# A minibinder against a PIN domain protein

The target is a PIN domain-containing protein from Candidatus Desantisbacteria. The surface the binder covers is built from helices and adjoining loops, where nonpolar side chains lie among histidines, charged residues and exposed backbone groups.

Target sequence: MLVIDTDVLSIHHIFTGDKRYKKNKEFLSMVKTKESYTTIFNLLELCGILATVGDKKQVEELYRMYFASEEIKLLLPSTIDKVSNISWSEISEEMLEIIKRGTRFGDASILWICEEHDVKYFITWNIRHYEGKTSIQCFTPEQFLNNTKGLKR

Starting binder, 92 residues: SAEEFSEDDKEAMKELLKLLKEYQNGMSEEEFERKASEIIENNPAARRLASMSLSDLKSIFTAFGFDDDDDYDDSDLLSLSIHISAVARRLQ

Co-folded model of the target and the binder:
Amino acid sequence: MLVIDTDVLSIHHIFTGDKRYKKNKEFLSMVKTKESYTTIFNLLELCGILATVGDKKQVEELYRMYFASEEIKLLLPSTIDKVSNISWSEISEEMLEIIKRGTRFGDASILWICEEHDVKYFITWNIRHYEGKTSIQCFTPEQFLNNTKGLKR
Amino acid sequence: SAEEFSEDDKEAMKELLKLLKEYQNGMSEEEFERKASEIIENNPAARRLASMSLSDLKSIFTAFGFDDDDDYDDSDLLSLSIHISAVARRLQ
Repeated sequence: MLVIDTDVLSIHHIFTGDKRYKKNKEFLSMVKTKESYTTIFNLLELCGILATVGDKKQVEELYRMYFASEEIKLLLPSTIDKVSNISWSEISEEMLEIIKRGTRFGDASILWICEEHDVKYFITWNIRHYEGKTSIQCFTPEQFLNNTKGLKR
Repeated sequence: SAEEFSEDDKEAMKELLKLLKEYQNGMSEEEFERKASEIIENNPAARRLASMSLSDLKSIFTAFGFDDDDDYDDSDLLSLSIHISAVARRLQ
């Protein structure tokens, strides 16, 4: 299971003039046939970025596109799925423990989902945000491509 | 909208998608905005495309067979919608 961070998706959909766009697209094309995911919090963060440059309709369309996507699937909190009750004190305490590792809320919310699942790889351009904060193996898109090319996928 | 799409809409979408690919391949943001502005100012079909929803753009995209072209994928439509609507708003 591979999870894709917001910055990878924002270059792909929004900031398509970024100098990293070509390498970013090469990575996304390679992982199309893998079990590739993003979290609901990554999606909401991406929607928030789009809201600063797009309109309400574009934001809603992006949101709905990911709920229907078969190429990049959506990870939800398994605890919320199973219990169906709202336990905000439990959720906030679990997130607080991750925040205490030195993560900001956004990164902590993403790790909160990922650590409940069997996530092997987390792909982000902002590796420094997560190094030392999780046992999940983190790569940039470029680093992941280089490792996979050496093994010939 | 259920309106029939014209050959002018097809040609305008082709031109804007080609420009988007140039932007994705390293054209500066300033050059992209300049060229997109010229197209939208001089081409009524391009102005219509810039005001359309993603759903309407998708209808044109599929109706004229752009989805069969290996050069374009589903994410290109969203990117196109974002960038041309932003340019059109600045022109107004």

Binder helix 5 supplies most of the initial interface, with additions from helices 1 and 4 and a loop. All structures here are modeled, and every effect on binding is an estimate that no experiment has tested. Each step edits the current lead, the best design so far.

## Step 1: I82V

With I82V in helix 5, predicted affinity falls. Binder I82 rests against target L50, while the valine variant cannot be placed reliably on the target. Removing a methylene may loosen packing that the starting design depends on. The edit is dropped.

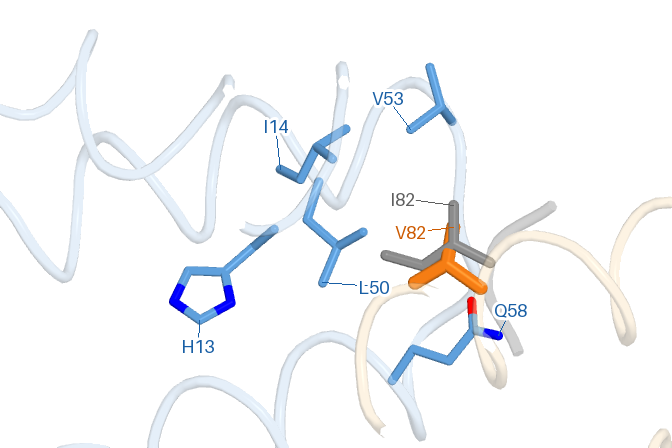
I82V near target H13, I14, L50, V53 and Q58, with the old side chain gray, the new one orange and target residues blue. Dashes in these pictures mark polar contacts in a single prediction; only those that persist from model to model count as bonds in the text.

## Step 2: L78N

L78N, also in helix 5, ranks lower and is discarded. Leucine lies against target H13, and with asparagine the binding geometry becomes uncertain. A small polar amide is probably a poor substitute for that nonpolar surface.

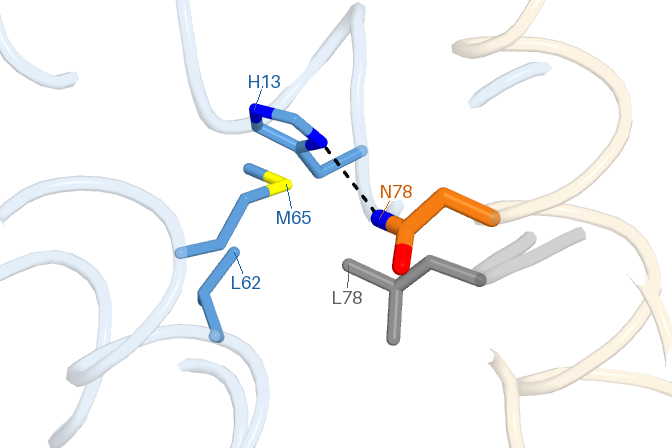
L78N beside target H13, L62 and M65.

## Step 3: Y23W + D73L

The Y23W + D73L variant is expected to be a weaker binder. In the current lead, Y23 of helix 1 touches target G17, and loop residue D73 forms a salt bridge with target K25. Leucine cannot keep that charge pairing, and tryptophan needs more room, but the variant has no dependable pose and either edit could be responsible. Neither is kept.

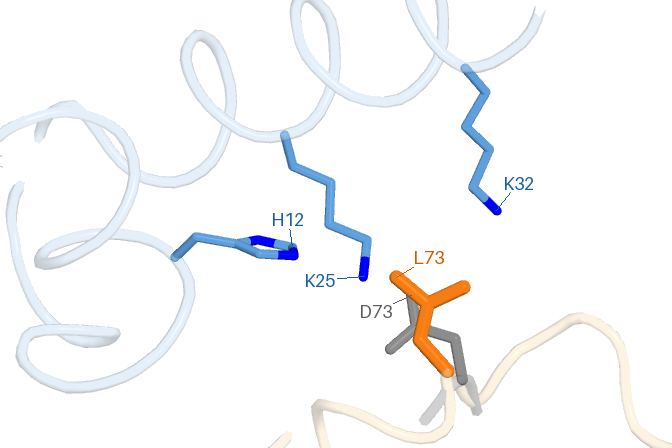
D73L, with the variant overlaid on the earlier pose, near target H12, K25 and K32.

## Step 4: L78F

Predicted affinity rises sharply with L78F. Where leucine meets only target H13, phenylalanine also reaches target L62 and M65. The larger, flat ring plausibly covers more of this hydrophobic patch, a reading that also fits the loss with asparagine. Elsewhere, binder Q24 gains packing against target T16. This becomes the current lead.

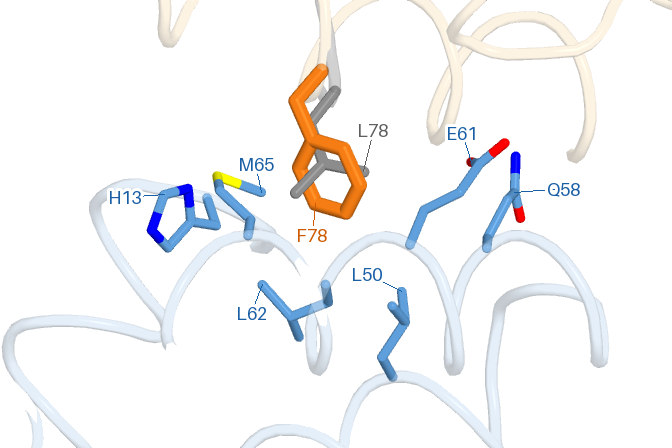
L78F among target H13, L50, Q58, E61, L62 and M65.

## Step 5: S85T

S85T in helix 5 leaves the ranking about the same. Serine and threonine both hydrogen-bond to target Q58, so the added methyl appears to offer little. Serine stays.

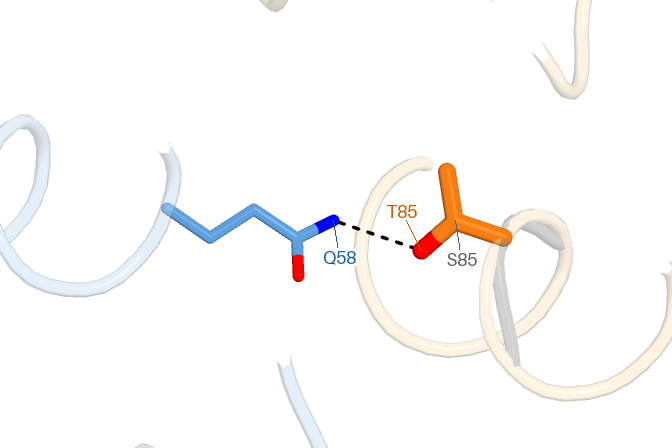
S85T next to target Q58.

## Step 6: L54Y + S81N

Together, L54Y + S81N rank higher. In helix 4, tyrosine keeps leucine's packing against target E61 and extends to target M65, though a backbone hydrogen bond to E61 is lost. In helix 5, S81 bonds to target Q58 through its backbone, whereas asparagine uses its side chain. Binder F78 also gains contact with target L50. The aromatic ring, the amide or both may account for the gain, and both edits enter the current lead.

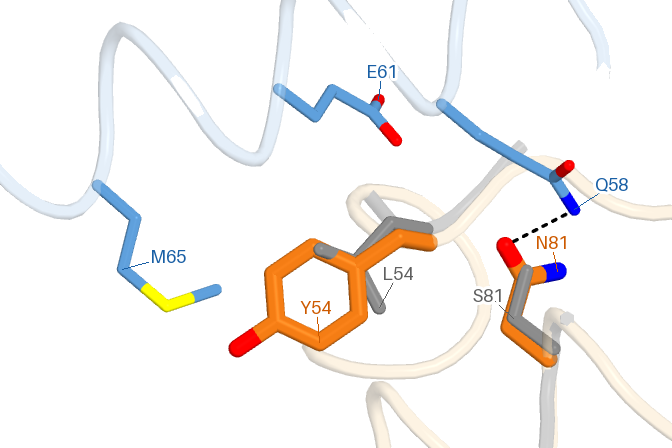
L54Y + S81N with target Q58, E61 and M65.

## Step 7: H83N

H83N in helix 5 is expected to make a stronger binder. Histidine's hydrogen bond to target T16 gives way to one from asparagine to the backbone of target I14, and binder I82 now also meets target Q58. The compact amide may let the helix sit more snugly. The edit is carried forward.

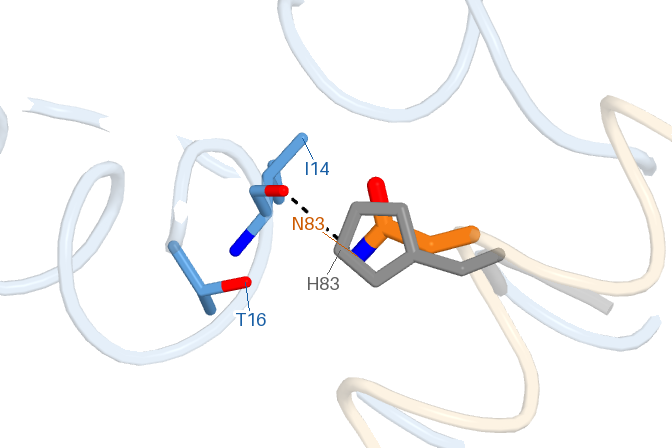
H83N near target I14 and T16.

## Step 8: I82V

Applied to the current lead, I82V leaves predicted affinity essentially unchanged. Valine retains contact with target L50 but not Q58, and binder S79 loses its hydrogen bonds to the backbone of target H12 and H13. The edits adopted since step 1 may make the shorter side chain easier to tolerate. Isoleucine remains.

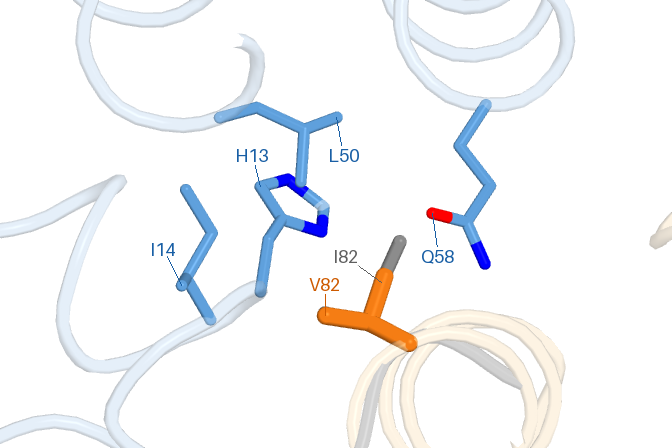
I82V with target H13, I14, L50 and Q58.

## Step 9: D73E

The loop edit D73E ranks about level with the current lead and is not adopted. Both acids form the salt bridge to target K25, suggesting that this pairing accommodates either length.

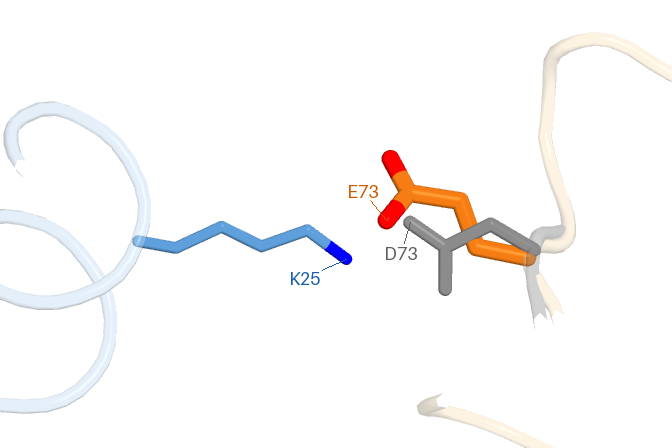
D73E beside target K25.

## Step 10: L77V + I82V

Predicted affinity holds steady with L77V + I82V, both in helix 5. Binder position 77 has no persistent target contact with either side chain, and V82 again keeps target L50 while losing Q58. Neither edit is retained.

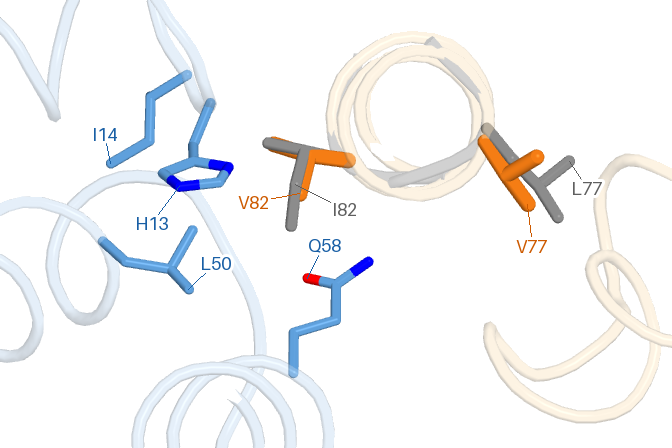
L77V + I82V with target H13, I14, L50 and Q58.

## Step 11: D8G

D8G makes little difference to the ranking. Neither aspartate nor glycine engages the target consistently from this helix 1 position, and the current lead stands.

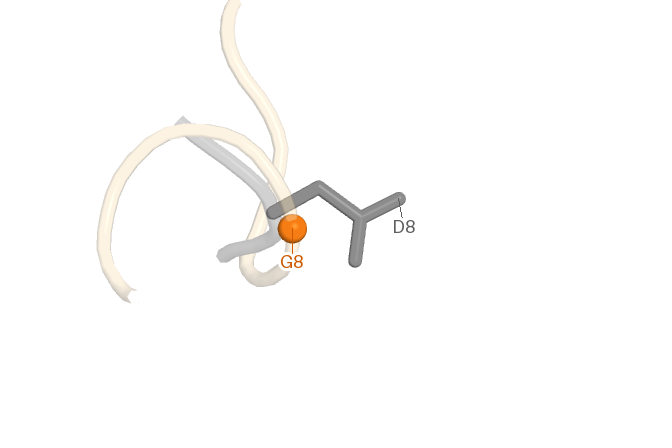
D8G, with no target residue close enough to draw.

## Step 12: Q24I

Predicted affinity falls with Q24I in helix 1. Glutamine lies against target T16 and Y21 and hydrogen-bonds to Y21. Isoleucine keeps the packing and adds target K22, but its side chain cannot hydrogen-bond. Binder L20, Y23 and Y54 gain contacts, while binder S79 and N83 lose their bonds to the backbone of target H13 and I14, respectively. The new contacts apparently do not repay these polar losses, so glutamine stays.

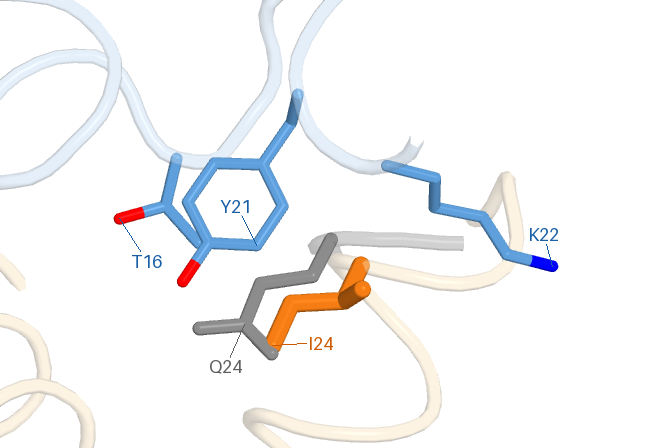
Q24I near target T16, Y21 and K22.

## Step 13: D67P

The D67P variant is expected to bind about as well as the current lead. This loop position makes no lasting target contact before or after. A new hydrogen bond from the backbone of binder S55 to target E61 brings no evident benefit, and the edit is set aside.

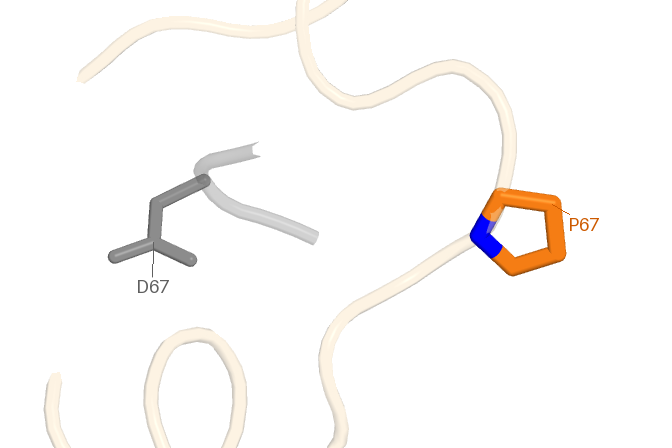
D67P, with the old binder overlaid on the new pose and no target residue near enough to draw.

## Step 14: S37A

S37A in helix 2 ranks about the same. Neither side chain holds a target contact, so the hydroxyl seems dispensable to the interface. The current lead is unchanged.

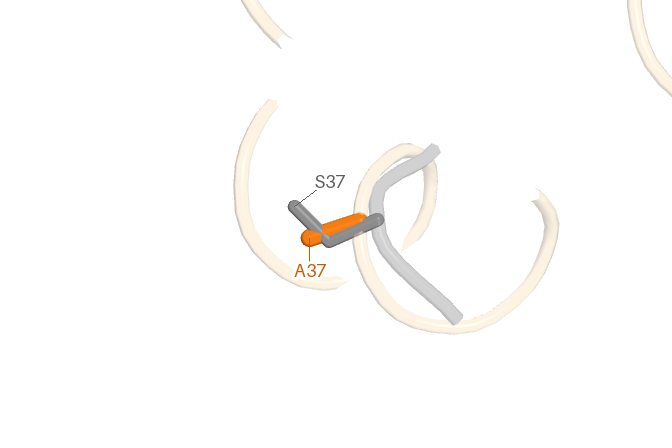
S37A, with no target residue within drawing range.

## Step 15: Q24V + N81G

Q24V + N81G ranks far lower and is discarded. Valine touches target Y21 and K22 but gives up glutamine's contact with target T16 and its hydrogen bond to Y21. Binder N81 by now bonds to target Q58 through both backbone and side chain, and glycine keeps only the backbone bond. As in step 12, binder L20, Y23 and Y54 gain contacts while N83 loses its bond to target I14. The missing amides and glycine's tendency to destabilize helices may all contribute, but their effects cannot be separated.

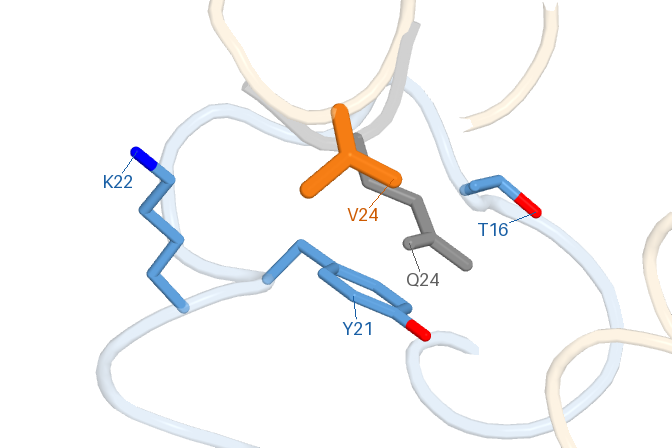
Q24V beside target T16, Y21 and K22.

## Step 16: F78W + S85L

With F78W + S85L in helix 5, predicted affinity falls steeply. Tryptophan keeps phenylalanine's partners, adds target L50, Q58 and E61, and hydrogen-bonds to the backbone of target H13. Leucine forfeits serine's hydrogen bond to target Q58 and only grazes target D55 and Q58. Binder S79 gains contact with target T16, but S79 and N83 lose their bonds to the backbone of target H13 and I14, and binder S53 parts from target K57. Added bulk may displace the helix, although neither edit can be blamed alone. Both are dropped.

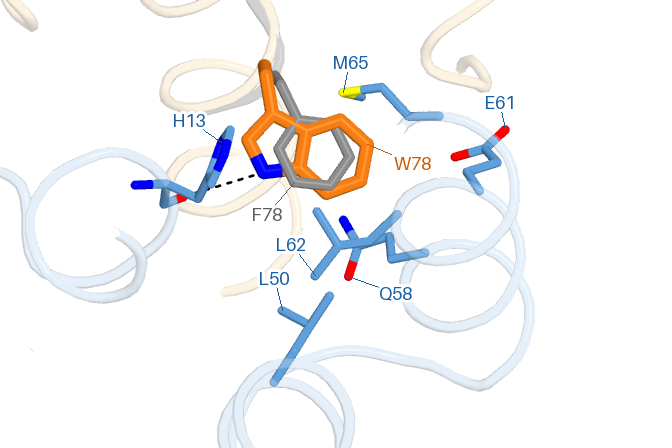
F78W among target H13, L50, Q58, E61, L62 and M65.

## The final design: L54Y + L78F + S81N + H83N

The best design overall comes from step 7 and ranks far higher than the start, with a confidently predicted interface.

Final sequence: SAEEFSEDDKEAMKELLKLLKEYQNGMSEEEFERKASEIIENNPAARRLASMSYSDLKSIFTAFGFDDDDDYDDSDLFSLNINISAVARRLQ

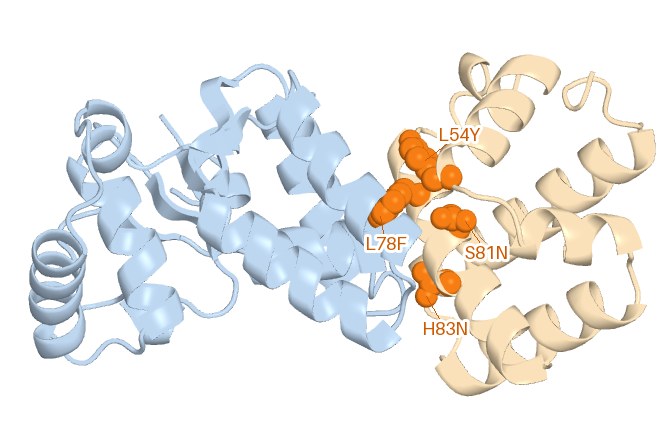
The final complex, with the target pale blue, the binder pale orange and side chains that differ from the start as orange spheres.

## What this target wants from a binder

The predictions favor a helix that pairs nonpolar packing with compact hydrogen-bonding side chains. Phenylalanine at binder position 78, against target H13, L62 and M65, gives the clearest single gain. Isoleucine is the safer choice at 82, against target L50, since valine is tolerated only in the improved design. Nearby, the models favor S79 and N83 bonding to the backbone of target H12 to I14, and serine or threonine at 85 for target Q58. Binder N81, also facing Q58, and Y54, against target M65, are supported as a pair.

Beyond this center, the predictions favor glutamine at binder position 24 for target Y21 and accept either acid at 73 for target K25. Binder R89 forms a salt bridge with target D55, though no edit tests it. The changes to avoid are a small polar residue at 78, a branched hydrophobic residue at 24, and the pairs Y23W + D73L, Q24V + N81G and F78W + S85L. In these models, edits away from the interface change little, and extra packing tends not to pay when it disrupts the hydrogen bonds to the target's backbone.